A proline lies near the end of a tyrosine-rich loop in the target, a phosphoesterase from an Erysipelotrichaceae bacterium, just ahead of a largely hydrophobic strand. The structures and binding outcomes discussed here all come from computation, and none has been measured.

Target sequence: MKQILVLSDTHGRNSVHQELRKLYPNAEAYLHCGDSESPASELDGFVSVKGNNDMYYDYPAQIILDLDGVRILLIHGHQYPMYHMVERLIQKAKEEECQLVLYGHSHVFKVTREEGITLVNPGSIHHNRDASLPTYALITLNKGEITVERKEYPWPEKKRKWF

Starting design, a 64-residue minibinder: MRRRRVTIFPRRRRDDDGDILVFTIRPDDDDDAPPPLADVLAELARQFRTLRRGADVTMVVELV

Modelled complex:
Amino acid sequence: MKQILVLSDTHGRNSVHQELRKLYPNAEAYLHCGDSESPASELDGFVSVKGNNDMYYDYPAQIILDLDGVRILLIHGHQYPMYHMVERLIQKAKEEECQLVLYGHSHVFKVTREEGITLVNPGSIHHNRDASLPTYALITLNKGEITVERKEYPWPEKKRKWF
Amino acid sequence: MRRRRVTIFPRRRRDDDGDILVFTIRPDDDDDAPPPLADVLAELARQFRTLRRGADVTMVVELV
């Protein structure tokens, strides 16, 4: 049984990386789906792809890797039109023989299971477009089974300043 | 603990989606626990930055 910690769309909010590594010190991989707007040295060992706001950083456009018998595509998703992003990611996953796709860009936590492929958007650690709290994903791989847990990341409380 | 390593073999390839940098990982010793994958991936990210050419490069990680 292996765990993967996945977050995305941090937009310069870098303290989360160290905090989550401390909370999940035994994760097999720490993955970032892009739009960090930061150099790799600020990601505390999270391995990232290039998002649409990362033009000045030298991240890969996409990463393909095998973990625990699951072939994984890590890609931000901005390469595709928003209306067709999931459909296009499914096509890409088929071409690359991936069973798990990790993506971002839309700032909406979403799990799609289609044609033997699991697609996970961990949402944004910065700001989710559906007004939910910031999110990340904890993914468990066990003998080819993929389990996805939605996790909320409440930034340090600020509303007490107004009461 | 420094004596437990993997060997990394980078190679370049090109296809319809552009340039690809492939990292093949081989454990150096068959009797030892491999290093944590998270540490290997961080090292590959460092090597990718050194080895990439161009803006839209795919990183592929293969285990032997």

The binder's third strand pairs with that target strand: binder M59 and V61 form backbone hydrogen bonds along target Q62 to I64, and the methionine side chain rests on the proline, target P60, and on target I63. The binder's helix stretches from target E28 to target D58. Every change below is in the binder, and target residues are always labelled as such.

## Mutant 1: M59F, L63F

M59F with L63F is predicted to be very damaging relative to the starting design. F59 keeps neither the methionine's packing nor its backbone bonds, and F63 loses the leucine's faint contact with target D66. The binder shifts, R52 leaves target D58, and salt bridges form from R13 to target E96 and from D15 to target K92. These apparently cannot make up for the disrupted strand.

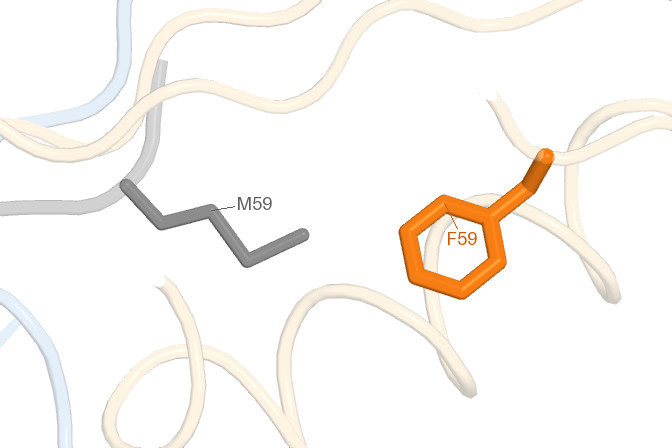
M59F, with the old binder laid onto the new pose: the old side chain is gray, the new one orange, and target residues, blue in other close-ups, are too distant to draw. Dashes in these pictures mark polar contacts in a single prediction; the description keeps to bonds found in a majority of the models.

## Mutant 2: L37Y, M59A, V60Y

Combining L37Y, M59A and V60Y brings a large predicted loss. Originally L37 lies against target E28 and L67, and V60 grazes target I64. The mutant cannot be placed reliably, so its contacts are unknown. Alanine may be too short to cover target P60 and I63, though either bulky tyrosine could also contribute.

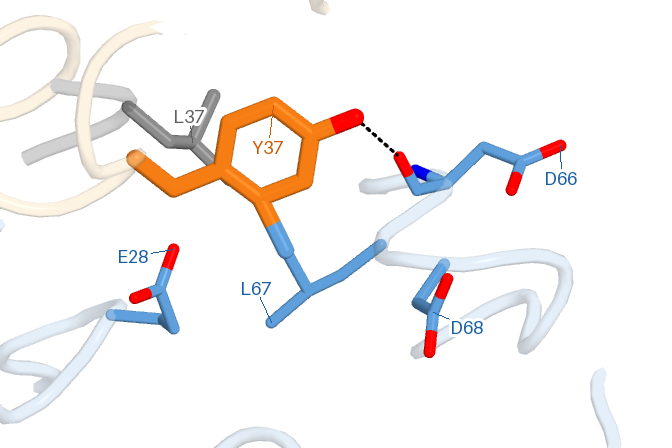
L37Y beside target E28, D66, L67 and D68.

## Mutant 3: D17E, L37K, L41Y

D17E, L37K and L41Y together are predicted to be very harmful. E17 retains the aspartate's salt bridge to target K92, but K37 gives up the leucine's packing and only brushes target E28. Where L41 lightly met target A29 and V47, Y41 presses on target A29 and L67 and hydrogen-bonds to the backbone of target D66. New contacts at one position do not guarantee a better design.

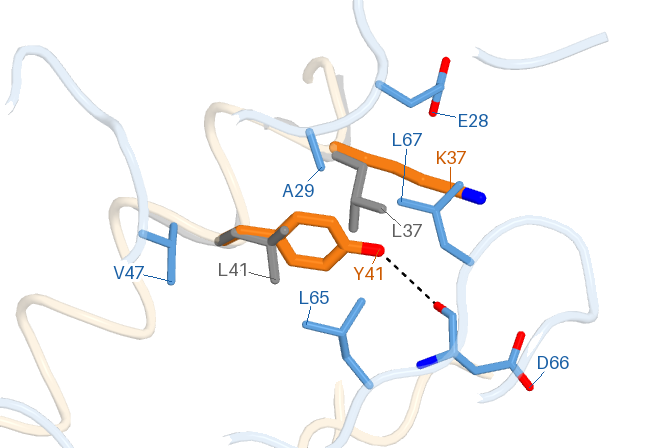
L41Y and L37K among target E28, A29, V47, L65, D66 and L67.

## Mutant 4: R52K, V57A, M59H

The set R52K, V57A and M59H is predicted to be damaging. The binder moves, and all three positions disengage: 52 from target D58, 57 from the backbone of target A61, and 59 from the target's proline and strand. Polar histidine plausibly suits this hydrophobic patch less well than methionine, but its effect is not isolated.

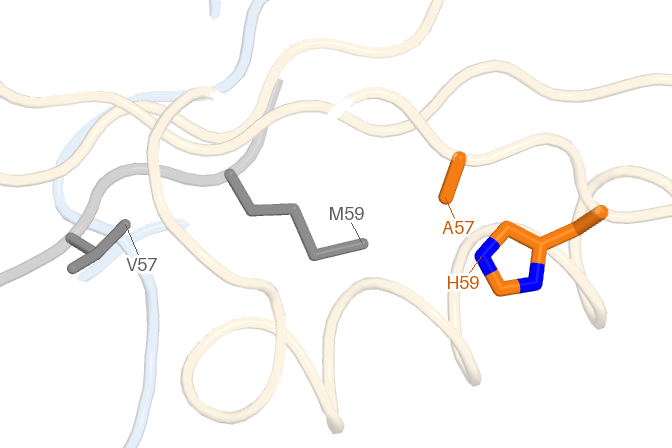
M59H and V57A, with the old binder laid onto the new pose and no target residue near enough to draw.

## Mutant 5: R52S, A55H, M59L

R52S, A55H and M59L give a large predicted loss, with no dependable placement on the target. A55 has no stable contact to lose, which points toward the other changes. Serine lacks arginine's reach toward target D58, and branched leucine may fit target P60 and I63 less easily than flexible methionine.

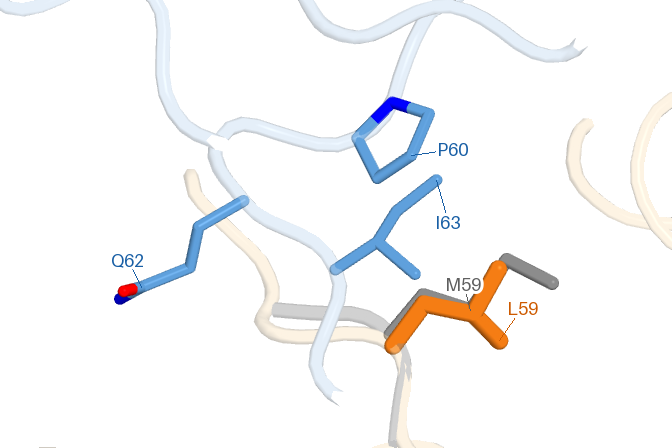
M59L with target P60, Q62 and I63.

## Mutant 6: D17E, A55E

Pairing D17E with A55E is predicted to be advantageous. Like the aspartate, E17 forms a salt bridge with target K92 while lying near the like charges of target E95 and E96. Position 55 has no lasting contact before or after, so the contacts do not explain the gain. Both changes are carried forward in the best design so far.

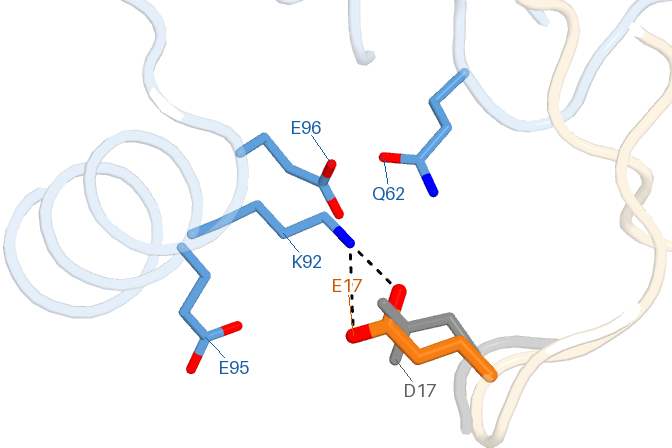
D17E near target Q62, K92, E95 and E96.

## Mutant 7: E17S, D39N

E17S and D39N are predicted to be tolerated, leaving the mutant about level with the best design so far. Serine trades the salt bridge for a glancing contact with target K92, and position 39 skims target R21 either way. The bridge therefore seems dispensable here. Neither change is kept.

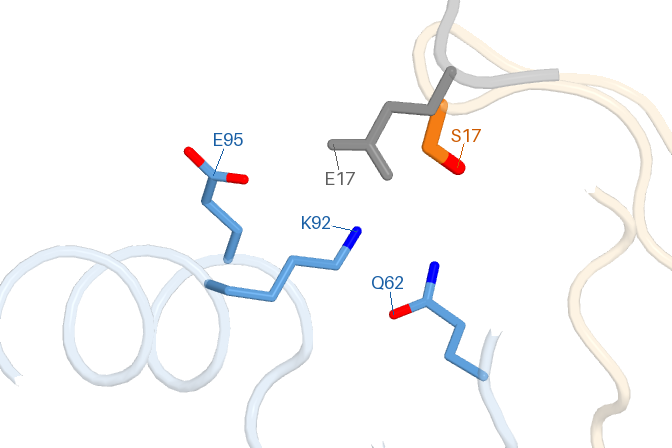
E17S near target Q62, K92 and E95.

## Mutant 8: A38S, D56W

With A38S and D56W, the predicted loss is large. A38 bonds backbone to backbone with target E28 and leans on target Y30. The mutant sits differently, with S38 against target A29 and Y30 and hydrogen-bonded to the backbone of target Y30 and G45. W56 loses the aspartate's slight contact with target A61. Either change could be behind the rearrangement.

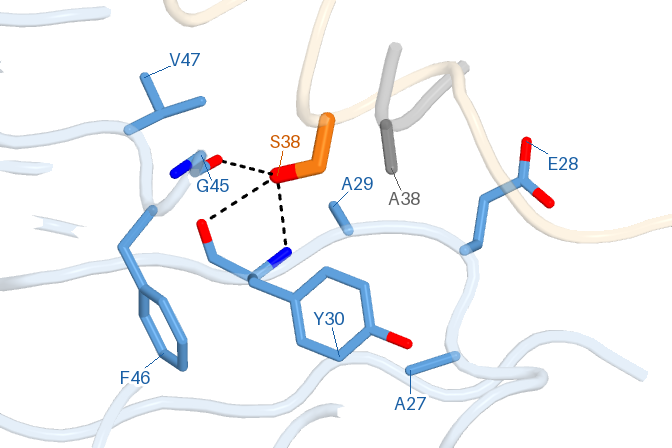
A38S with target residues including E28, A29, Y30 and G45.

## Mutant 9: A42V, D56E, V61S

A42V, D56E and V61S are predicted to be strongly damaging as a group. In an altered binding position, V42 meets target G45 and V47 more fully than alanine does, but E56 has no stable partner. S61 loses both the backbone bond to target I64 and the packing on target L65. A small polar side chain may support this hydrophobic strand pairing poorly.

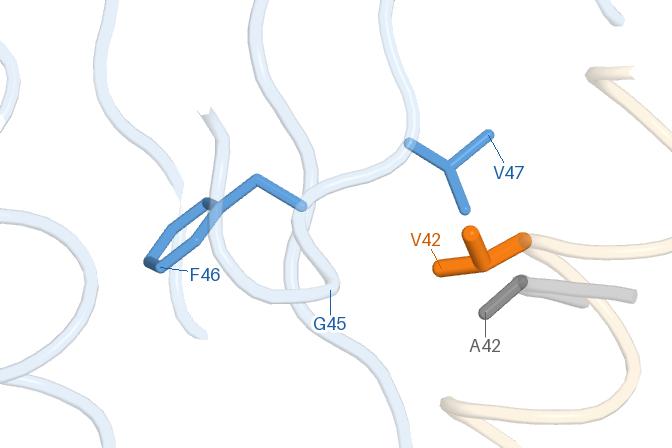
A42V beside target G45, F46 and V47.

## Mutant 10: D39W, D56F, V57N

Introducing D39W, D56F and V57N produces a large predicted loss. The aromatic residues lose the aspartates' light contacts with target R21 and A61, and F48 comes away from target Y59. N57 keeps the backbone bond to target A61 and also bonds to target Q62, apparently without compensating. Large rings may offer little where they find no surface to cover.

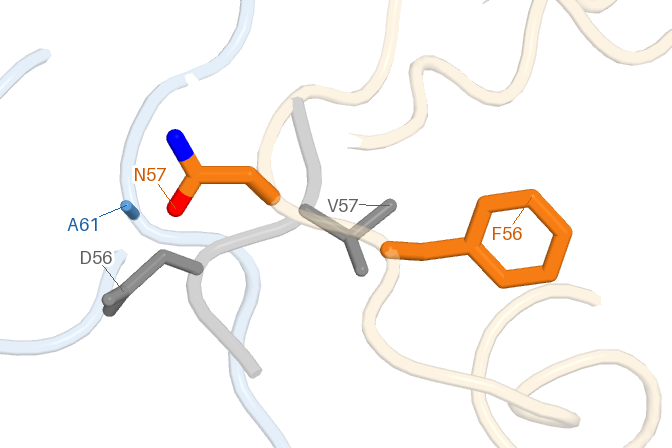
V57N and D56F near target A61.

## Mutant 11: A45F, V61I, L63A

A45F, V61I and L63A are jointly predicted to be harmful. A45 rests only on target V47, whereas F45 also spreads over target A40, S48, Y59 and P60. I61 preserves the valine's contacts, and A63 loses just a marginal one with target D66. The contacts do not readily explain this result.

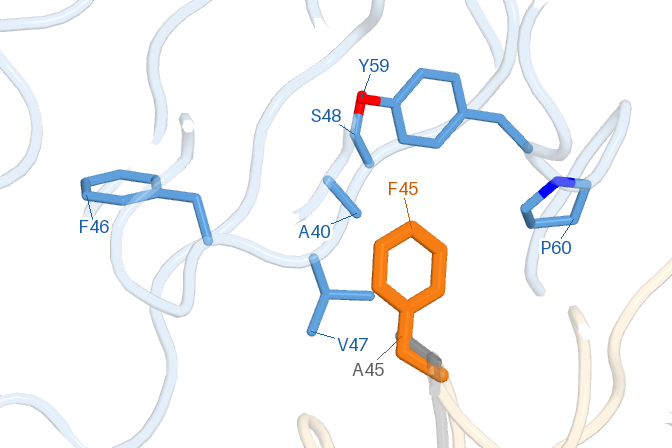
A45F among target A40, F46, V47, S48, Y59 and P60.

## Mutant 12: E17W, R52H

E17W plus R52H is predicted to be highly damaging. W17 lets go of target K92, and H52 offers target D58 a hydrogen bond in place of arginine's packing and salt bridge. V61 also slips off target L65. Since mutant 7 tolerates losing the bridge at 17, the cost may lie in removing the arginine or in accommodating tryptophan.

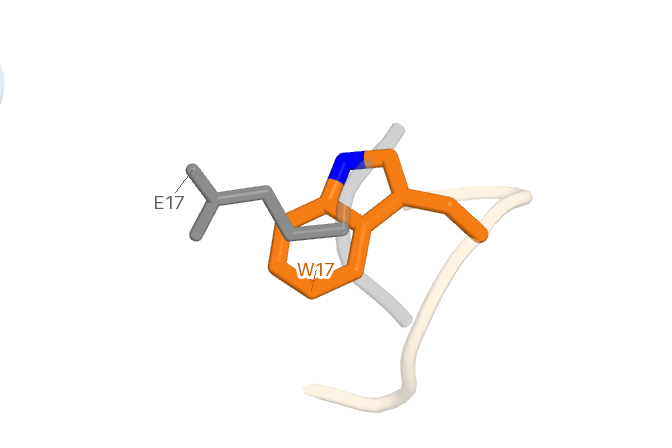
E17W, with the old binder laid onto the new pose and no target residue within drawing range.

## Mutant 13: L41E, R49K

For L41E with R49K, the prediction is a large loss, and the binder's position becomes uncertain. L41 lies loosely by target A29 and V47, a nonpolar setting where a carboxylate is probably costly. Lysine keeps the charge of R49 but may not reproduce its fit against target A40 and D58.

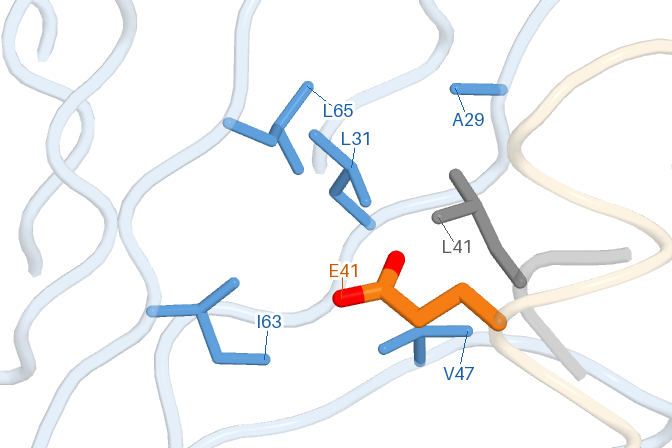
L41E, laid onto the earlier design's pose, with target A29, L31, V47, I63 and L65.

## Mutant 14: I25V, A42V, V57A

I25V, A42V and V57A together are predicted to be helpful. V42 turns a light touch on target G45 into packing, A57 keeps the backbone bond to target A61, and position 25 still has no stable contact. Elsewhere, L41 settles on target L65 and E55 gains a backbone hydrogen bond with target K50, while A45 leaves target V47.

The gain may reflect these small adjustments collectively. A42V and V57A each appear in an earlier losing mutant, which shows the risk of judging a change by its companions. All three changes join the best design so far.

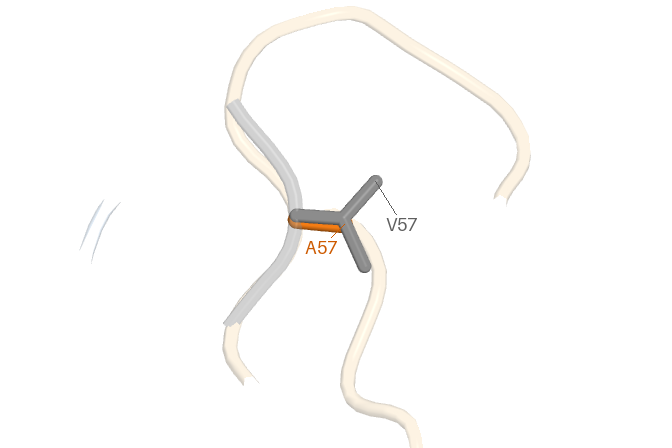
V57A, with no target residue close enough to show.

## Mutant 15: A38S, E62R

A38S with E62R is predicted to be harmless, making little difference. S38 keeps alanine's backbone bond to target E28 and its packing on target Y30, while neither residue at 62 engages the target steadily. This casts suspicion on D56W in mutant 8, although the background differs. The changes are not retained.

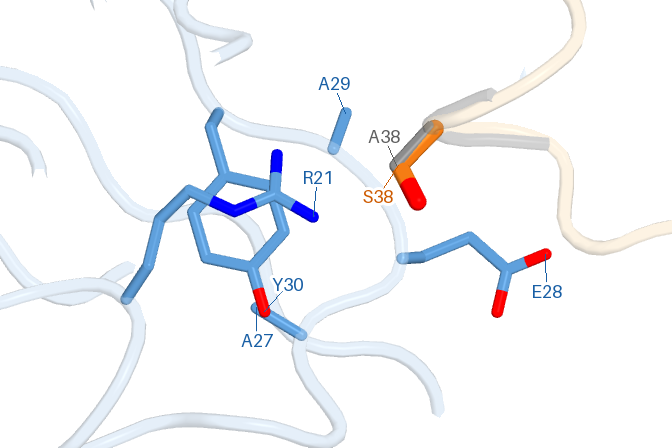
A38S with target R21, A27, E28, A29 and Y30.

## Mutant 16: R5G, L37K, A38S

R5G, L37K and A38S are predicted to be tolerated, with no clear gain. K37 loses target L67 but stays against target E28 and forms a salt bridge with it, perhaps an even exchange. S38 matches alanine's contacts, and position 5 remains unengaged. A45 and R49 regain packing on target V47 and A40, respectively. The best design so far stands.

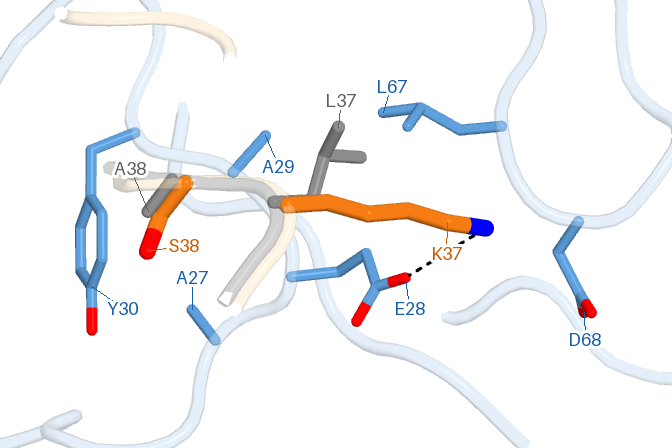
A38S and L37K with target residues including E28, Y30 and L67.

## Mutant 17: M59F, V61I

M59F and V61I lead to a large predicted loss. No reliable complex emerges to replace the one in which M59 covers target P60 and I63 and V61 covers target L65. Because I61 preserves its contacts in mutant 11, the rigid ring at 59 is the likelier cause.

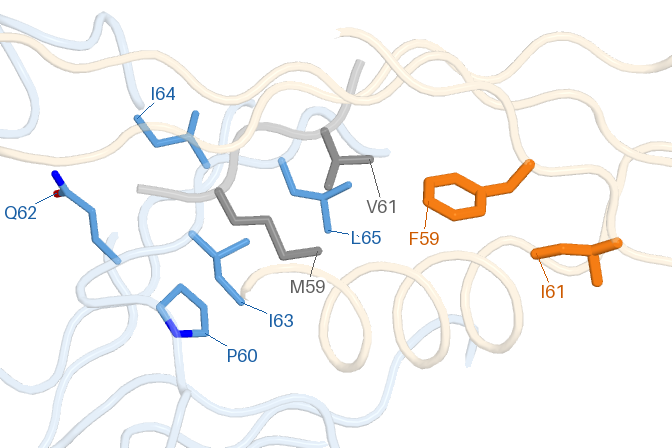
M59F and V61I, laid onto the earlier design's pose, with target P60, Q62, I63, I64 and L65.

## What this target wants

The best design overall is mutant 14, a predicted gain over the start with a confidently modelled interface. It carries D17E, I25V, A42V, A55E and V57A.

Final sequence: MRRRRVTIFPRRRRDDEGDILVFTVRPDDDDDAPPPLADVLVELARQFRTLRRGEDATMVVELV

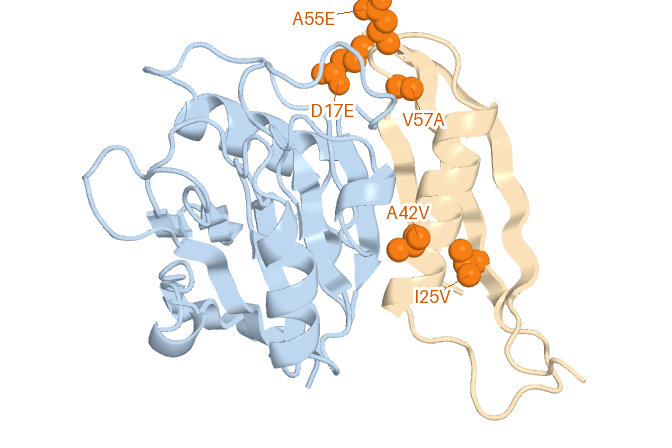
The whole final complex, with the target pale blue, the binder pale orange and the side chains that differ from the start as orange spheres.

The predictions favor backbone pairing from binder positions 57, 59 and 61 to target A61, Q62 and I64. They prefer flexible, hydrophobic methionine at 59, over target P60 and I63, and valine at 61, against target L65. Alanine suffices at 57. Every mutant that replaces M59 or V61 fares worse, though always alongside other changes.

Along the helix and the following loop, they favor leucine at 41 and valine at 42 for nonpolar packing, and arginines at 49 and 52 beside target D58. F48 also covers target P60, but no alternative is tested. Position 38 accepts small alanine or serine, 37 can take leucine or a lysine paired with target E28, and the salt bridge from 17 appears optional.

With the caveat that no change is tested alone, the predictions argue against a charge or a large ring at 41, serine at 61, and replacing R52, D56 or M59. Extra contacts elsewhere bring no predicted benefit in the mutants whose strand pairing breaks.